Single and double changes to a nanobody against Immunity protein 53

Target, Immunity protein 53 of a Bacteroidota polymorphic toxin system: MKIFISPLAKPDWAVDKDVFIEALRTNWKEVIINKIEDESRKYSFTWSITQNDKDVLEGKLDKDGSTFVLESEDYLLLYKCSLYCREFMPSTAHIIFYDENYSFNLELNDKLSKKDFIDVL

Starting nanobody, numbered sequentially along the chain: QVQLQESGGGLVQAGGSLRLSCAASGNTISTYAVGWYRQAPGKEREFVAGILRGGTYYADSVKGRFTISRDNAKNTVYLQMNSLKPEDTAVYYCAANLLLEGLDYWGQGTQVTVSS

A model of the two together, with the target as the first chain:
């Protein structure tokens, strides 16, 4: 499952890439991070979370610092990582998650239960 | 290219109602994330309401009083504003965003003034 996490319109804020990357290393035991220094590229960095030497989640942050892309077949991990990404966006922002085809969309906030997240997927 | 034109603003007494319209031209916006934003003098622009497909979203300050809707045949998004309060006084902007393409378009705004 591949999901996107963003506001509804381009915001006046950006996620601090260096703060987010440092937090990833602190909170995830097995994470591989790839910084993308080429400003012409769509994403500023990517990361992978591994379990038992297998990639179980891939994540990306767009160069504007406003859209996360997460991909995983582990829906509980997808939920946990979605809430983690949300914490680095302003609490006052209205953030949604959605798929590439817009078959679902829902607000992503600290009140979103695991059940409500997984049930929409 | 998409052009957005807001209409329906004006002066209304507290407790009254207004309906704003955001009419799009140049392309259909049925697949766009469409939102209403407002800015009072000296304040930052704030989110009011949004619609993406059948999903609707509201700021806590307007929940239960405002309703966003879309008419795809008219390529128009509406904001029904009920039980208006003086703190709703602002310029209201419509924005349409094609999220996966990173394209966003903004209208010029319409003034809403709620008198006590």
């Amino acid at each position: 499952m591949k999901i996107f996490i963003s506001p509804l319109a381009k915001p006046d804020w950006a996620v601090d890439k260096d703060v987010f990357i440092e937090a990833l290393r602190t909170n995830w035991k097995e994470v591989i991070i790839n910084k993308i220094e080429d400003e012409s590229r769509k994403y500023s960095f990517t990361w992978s979370i591994t379990q038992n030497d297998k990639d179980v989640l891939e994540g990306k942050l767009d160069k504007d610092g406003s859209t996360f892309v997460l991909e995983s077949e582990d829906y509980l991990l997808l939920y946990k990582c979605s809430l983690y990404c949300r914490e680095f966006m302003p609490s006052t922002a209205h953030i949604i998650f959605y798929d590439e085809n817009y078959s679902f969309n829902l607000e992503l906030n600290d009140k979103l239960s695991k059940k409500d997240f997984i049930d929409v997927l | 290219q998409v052009q957005l034109q807001e209409s329906g603003g004006g002066l209304v007494q507290a407790g009254g109602s207004l309906r704003l319209s955001c009419a799009a031209s140049g392309n259909t916006i049925s697949t766009y994330a469409v939102g209403w934003y407002r800015q009072a003098p000296g304040k930052e622009r704030e989110f009011v309401a949004g619609i993406l497909r059948g999903g609707t979203y509201y700021a806590d300050s307007v929940k239960g009083r405002f309703t966003i809707s879309r008419d795809n045949a008219k390529n128009t998004v509406y904001l029904q504003m009920n039980s208006l309060k003086p703190e709703d006084t602002a310029v209201y902007y419509c924005a349409a965003n094609l999220l996966l393409e990173g394209l966003d378009y903004w209208g010029q705004g319409t003034q809403v003034t709620v008198s006590s």

All structures and binding changes here are computed predictions, not measurements.

1. This mutant changes arginine 53 to tryptophan in CDR2 and leucine 99 to glycine in CDR3. Arg53 rests against target Tyr102, and Leu99 against target Leu8 and Tyr98. With both changes, the binder is predicted to bind far less avidly than the starting design. No reliable binding arrangement emerges. Losing the leucine's hydrophobic surface could be costly, but neither change can be singled out.

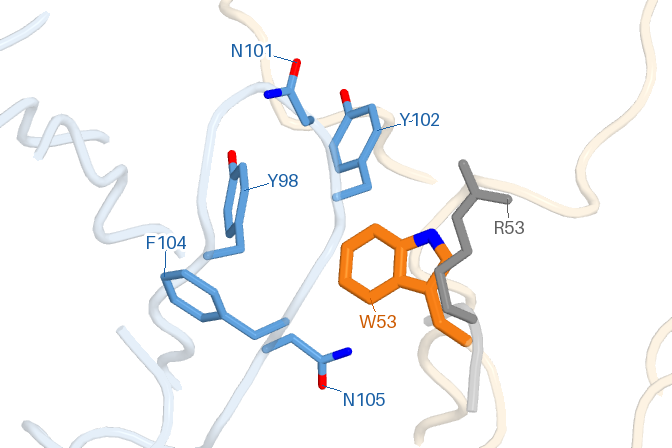
Arginine 53 to tryptophan near target Tyr102 and Asn105, with the old side chain gray, the new one orange and target residues blue. Here and below, any dashes link polar atoms that lie close in one sampled model; only those that persist from model to model count as bonds in the text.

2. Arginine 53, the neighbor of target Tyr102, goes to leucine. This appears to have essentially no effect on predicted binding, so the starting design remains the current lead. Leucine lies against the same ring, suggesting that the contact does not need a positive charge.

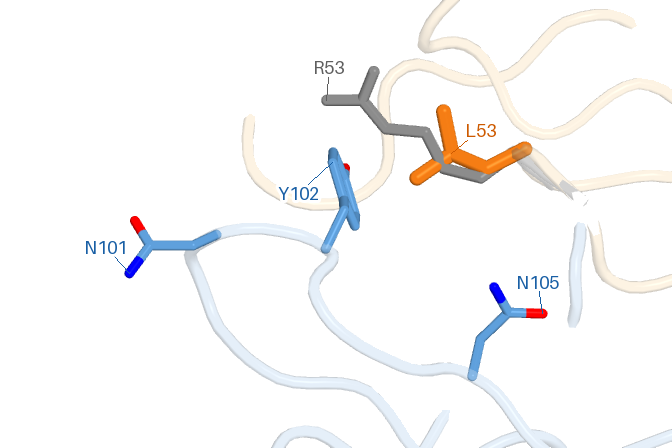
Arginine 53 to leucine, with target Asn101, Tyr102 and Asn105.

3. Next is glycine 55 to arginine, at a CDR2 position that only grazes target Asn105. Taken on its own, the change is predicted to favor binding and gives a new lead. Arg55 hydrogen-bonds to the backbone of target Asn105 and lies along that residue and Leu106, probably using strand surface that glycine cannot reach. Binder Leu99 and Leu100 also gain backbone hydrogen bonds to target Tyr102, while binder Leu52 loses its packing there.

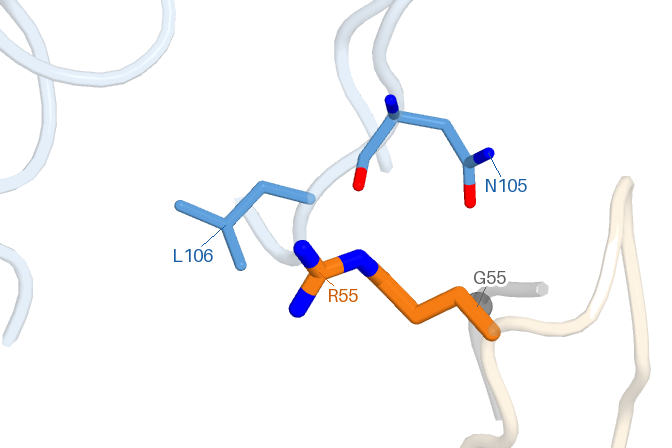
Glycine 55 to arginine, with target Asn105 and Leu106.

4. Tyrosine 57 in CDR2 becomes arginine. The tyrosine contacts target His94, Ile96, Leu106 and Glu107, and hydrogen-bonds to the Asn105 side chain and the backbones of Asn105 and Leu106. The predicted outcome is a large loss against the current lead, with no dependable model of the complex. Despite nearby Glu107, a flexible, charged side chain seems a poor substitute for a ring that both packs and hydrogen-bonds.

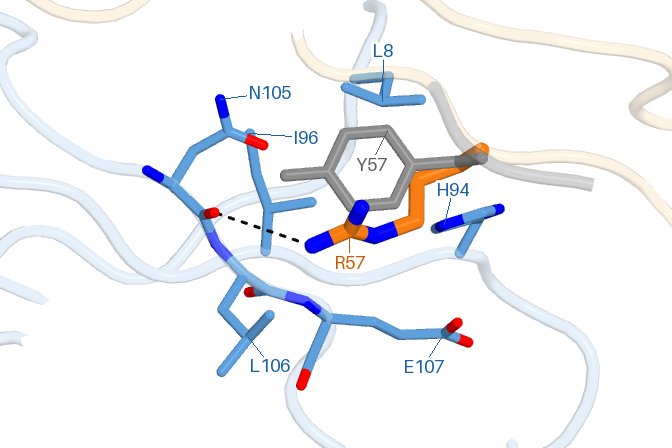
Tyrosine 57 to arginine, with target His94, Ile96 and Asn105 through Glu107.

5. This mutant changes asparagine 97 to tyrosine in CDR3. The asparagine touches target Leu8 and Ala9 and hydrogen-bonds to the Leu8 backbone. Carrying tyrosine, the binder forms a weaker predicted interaction than the current lead. The ring meets the same two loop residues but gives up the hydrogen bond, apparently without enough compensation in this setting.

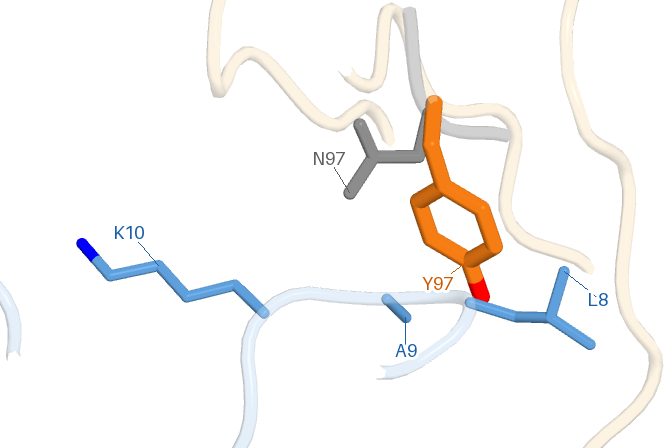
Asparagine 97 to tyrosine, with target Leu8, Ala9 and Lys10.

6. Binder glycine 102, a CDR3 residue with no persistent target contact, goes to lysine. With this change, the binder is expected to bind more avidly, and it becomes the current lead. Lys102 forms a salt bridge with target Asp62 and hydrogen-bonds to Ser66 and Thr67. A long side chain ending in a positive charge plausibly suits this acidic, hydroxyl-rich patch.

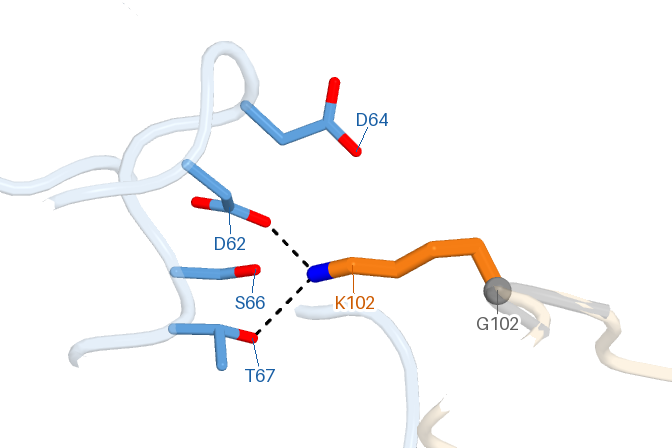
Glycine 102 to lysine, with target Asp62, Asp64, Ser66 and Thr67.

7. Tyrosine 57, which contacts target His94, Ile96 and the strand from Asn105 to Glu107, changes to methionine. This appears to impair predicted binding relative to the current lead. Methionine touches only target Leu8 and His94, and losing the strand hydrogen bonds likely matters. Elsewhere, binder Asp104 gains a hydrogen bond to the target Lys10 backbone, and binder Leu100 leaves target Tyr98.

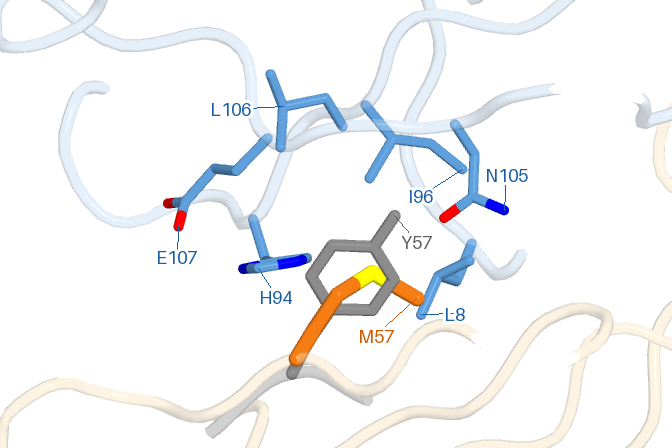
Tyrosine 57 to methionine, with target Leu8, His94, Ile96 and Asn105.

8. Here alanine 33 to valine in CDR1 is paired with asparagine 97 to tyrosine. Ala33 hardly reaches target Leu8, while Asn97 bonds to that residue's backbone and touches Ala9. Together, the changes are predicted to favor binding, and both enter the lead.

Val33 packs against target Leu8, and Tyr97 spans Leu8, Ala9 and Lys10. Binder Thr31 now meets target Tyr102. In the framework, Tyr37 leaves target Ala9, and Glu44 no longer sits near the like-charged target Asp12. Fuller coverage of the Leu8 loop may explain the gain. The same tyrosine fared worse in mutant 5, so its effect may depend on Val33, Lys102 or both, although valine could also be supplying the benefit itself.

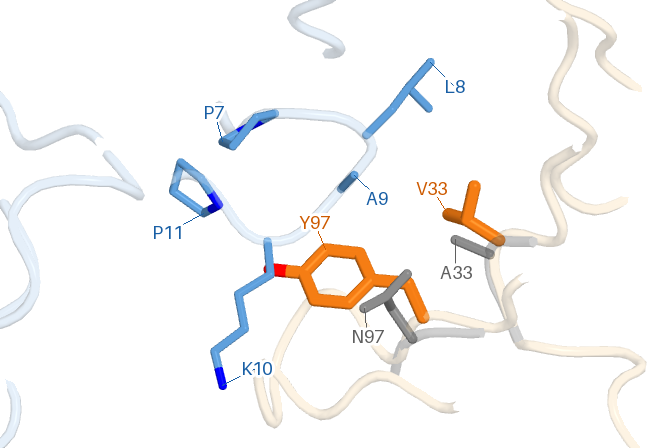
Alanine 33 to valine and asparagine 97 to tyrosine, with the target loop around Leu8, Ala9 and Lys10.

9. Leucine 99, now seated against target Ile96, Tyr98 and Tyr102, becomes phenylalanine. The predicted result is a large loss against the current lead. Phenylalanine keeps those partners and adds target Ser6 and Leu8, but binder Leu100 loses target Tyr98. The contacts alone do not explain so large a drop; the rigid ring may crowd the site.

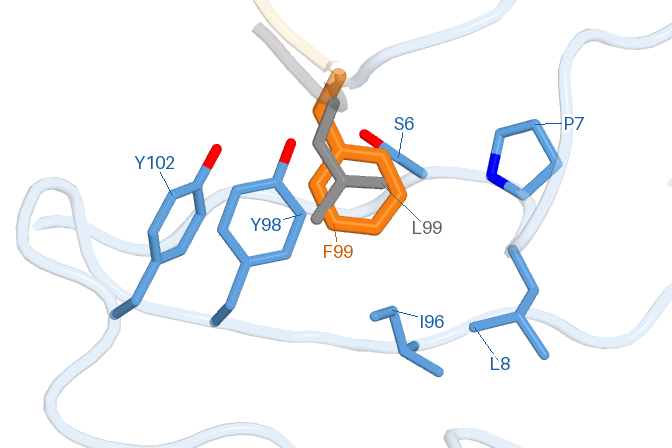
Leucine 99 to phenylalanine, with target Ser6, Leu8, Ile96, Tyr98 and Tyr102.

10. Tyrosine 57 goes to valine. In the current lead, the tyrosine packs against target Leu8, Ile96 and Glu107 and hydrogen-bonds to Asn105 and the Leu106 backbone. Carrying valine, the binder makes a weaker modelled interaction. Valine touches target Leu8, His94 and Glu107 but, like methionine, misses Ile96 and both hydrogen bonds. Hydrophobic contact alone seems insufficient here.

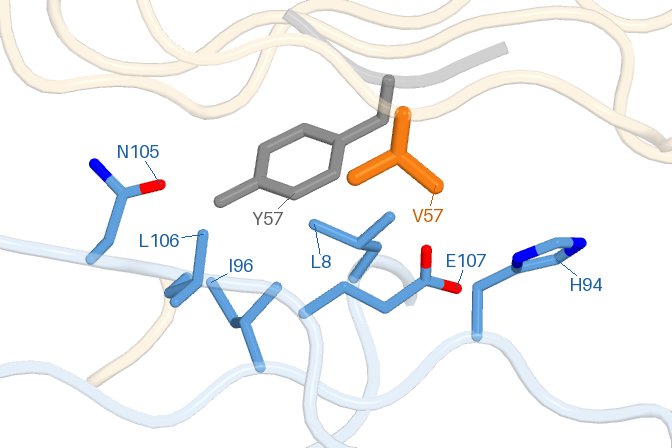
Tyrosine 57 to valine, with target Leu8, His94, Ile96 and Glu107.

11. This mutant changes leucine 52 to valine in CDR2. Leu52 sits against target Tyr102 and Asn105, and its backbone hydrogen-bonds to Asn105. With valine, the binder is predicted to bind far less avidly than the current lead. The Asn105 contacts survive, but both this position and binder Thr31 lose target Tyr102. Valine is probably too short to reach the ring.

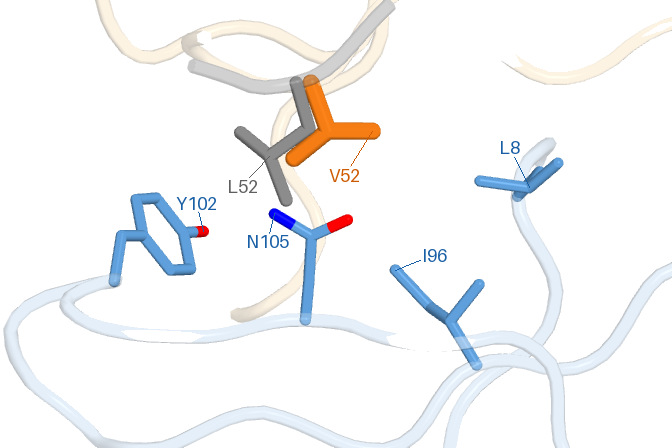
Leucine 52 to valine, with target Leu8, Ile96, Tyr102 and Asn105.

12. Leucine 52, with the same contacts to target Tyr102 and Asn105, goes to glycine. This appears to impair predicted binding severely. Glycine merely brushes both residues. Binder Arg53 picks up a backbone hydrogen bond to target Asn105, but binder Thr31 loses target Tyr102 and binder Tyr57 loses its bond to the target Leu106 backbone. Both shortenings suggest that leucine's bulk supports the neighboring contacts.

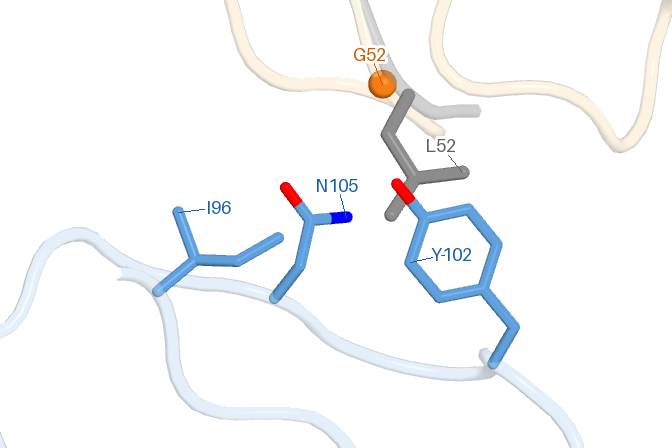
Leucine 52 to glycine, with target Ile96, Tyr102 and Asn105.

13. Valine 33 to alanine is combined with arginine 55 to serine. Val33 covers target Leu8, while Arg55 lies along target Asn105 and Leu106 and bonds to the Asn105 backbone. As a pair, the changes disfavor predicted binding. Ala33 scarcely reaches Leu8, and Ser55 hydrogen-bonds to Asn105's backbone and side chain but lacks arginine's packing. Binder Thr31 and Leu99 also lose target Tyr102. Reduced packing is a plausible cause, though the two changes cannot be separated.

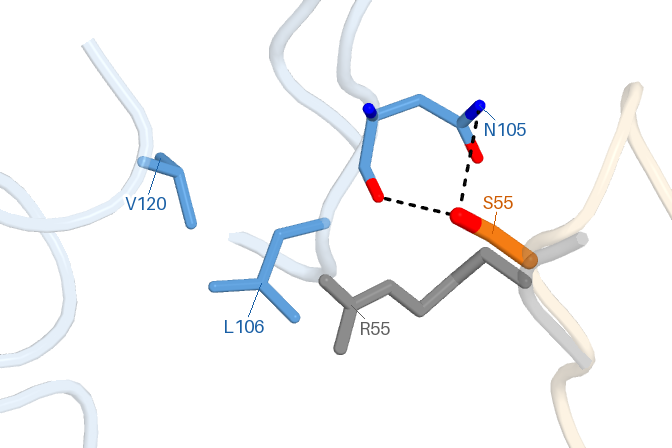
Arginine 55 to serine, with target Asn105, Leu106 and Val120.

14. This mutant changes tyrosine 57 to phenylalanine and tyrosine 97 to phenylalanine. Tyr57 packs on target Leu8, Ile96 and Glu107 and bonds to Asn105 and Leu106, while Tyr97 covers target Leu8 through Lys10. The computed outcome is a large loss against the current lead. Both rings keep their packing partners, but the hydrogen bonds at position 57 vanish, and binder Asp104 leaves target Lys10. That points toward the Tyr57 hydroxyl, although the change at 97 may contribute.

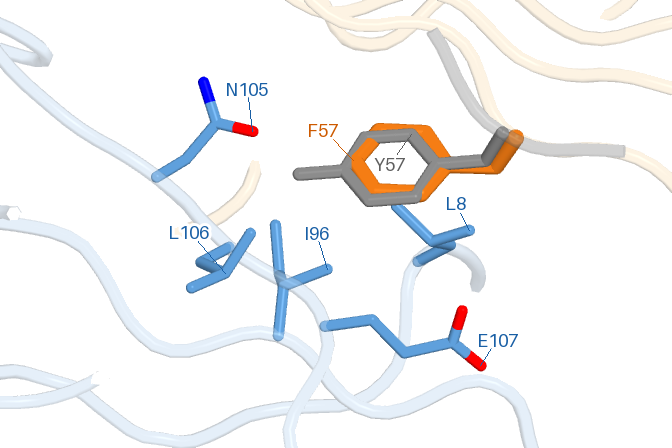
Tyrosine 57 to phenylalanine, with target Leu8, Ile96 and Asn105 through Glu107.

15. Tyrosine 57 to tryptophan comes with tyrosine 97 to arginine, replacing the rings on the target's Asn105 strand and Leu8 loop, respectively. Carrying both, the binder forms a far weaker predicted interaction than the current lead. Trp57 touches target Leu8, His94 and Ile96 without the strand hydrogen bonds. Arg97 retains target Ala9 and Lys10 but loses Leu8, and its charge may sit poorly beside Lys10. Either change could be responsible, and new contacts elsewhere with target Tyr102 do not compensate.

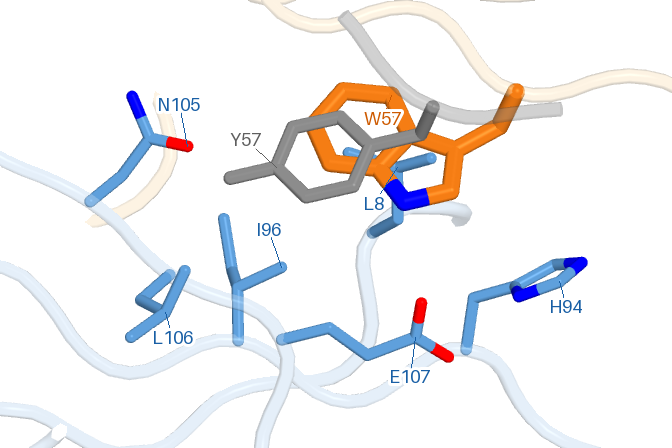
Tyrosine 57 to tryptophan, with target Leu8, His94, Ile96 and Asn105.

16. This mutant changes tyrosine 97 to asparagine and lysine 102 to glycine. Tyr97 covers target Leu8 through Lys10, while Lys102 now makes salt bridges with target Asp62 and Asp64 and bonds to Ser66 and Thr67. With these reversions, the binder is expected to bind far less avidly than the current lead. Asn97 recovers its hydrogen bond to the target Leu8 backbone, but Gly102 holds no lasting contact, and binder Glu44 again approaches target Asp12. Losing the lysine probably contributes, given mutant 6, though its share is unknown.

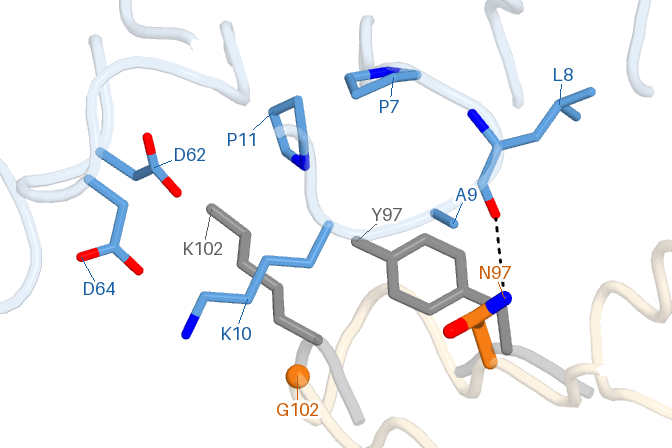
Tyrosine 97 to asparagine and lysine 102 to glycine, with target Leu8 through Lys10, Asp62 and Asp64.

The best design overall is mutant 8, which carries alanine 33 to valine, glycine 55 to arginine, asparagine 97 to tyrosine and glycine 102 to lysine. Its interface is confidently modelled, and its predicted binding is far better than at the start.

Final sequence: QVQLQESGGGLVQAGGSLRLSCAASGNTISTYVVGWYRQAPGKEREFVAGILRGRTYYADSVKGRFTISRDNAKNTVYLQMNSLKPEDTAVYYCAAYLLLEKLDYWGQGTQVTVSS

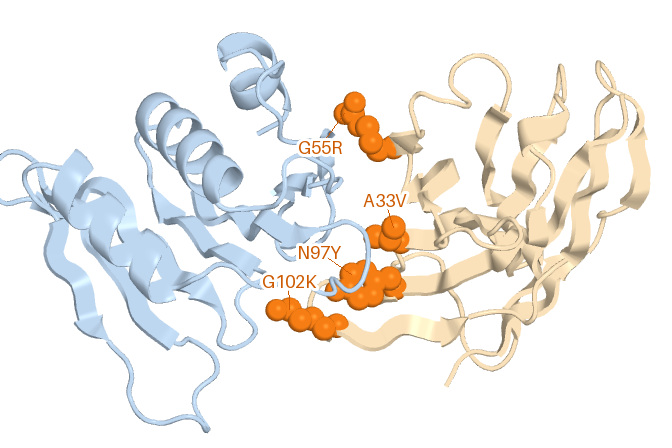
The final complex, with the target pale blue, the binder pale orange and the side chains that differ from the start as orange spheres.

For this target, the predictions favor hydrophobic packing bordered by well-placed polar groups. Along the target's Asn105 strand, they favor binder Tyr57, with both ring and hydroxyl, and the long side chain of Arg55. Around target Ile96, Tyr98 and Tyr102, they favor leucine-sized side chains at binder positions 52 and 99, while position 53 accepts arginine or leucine. The target's Leu8 loop suits Val33 and Tyr97 together, and its Asp62 and Asp64 patch suits a lysine at binder position 102.

The changes to avoid are shortening Leu52, putting phenylalanine at 99, replacing Tyr57 with a residue that forfeits its hydrogen bonds, and adding Tyr97 without the side chains that accompany it in the final design.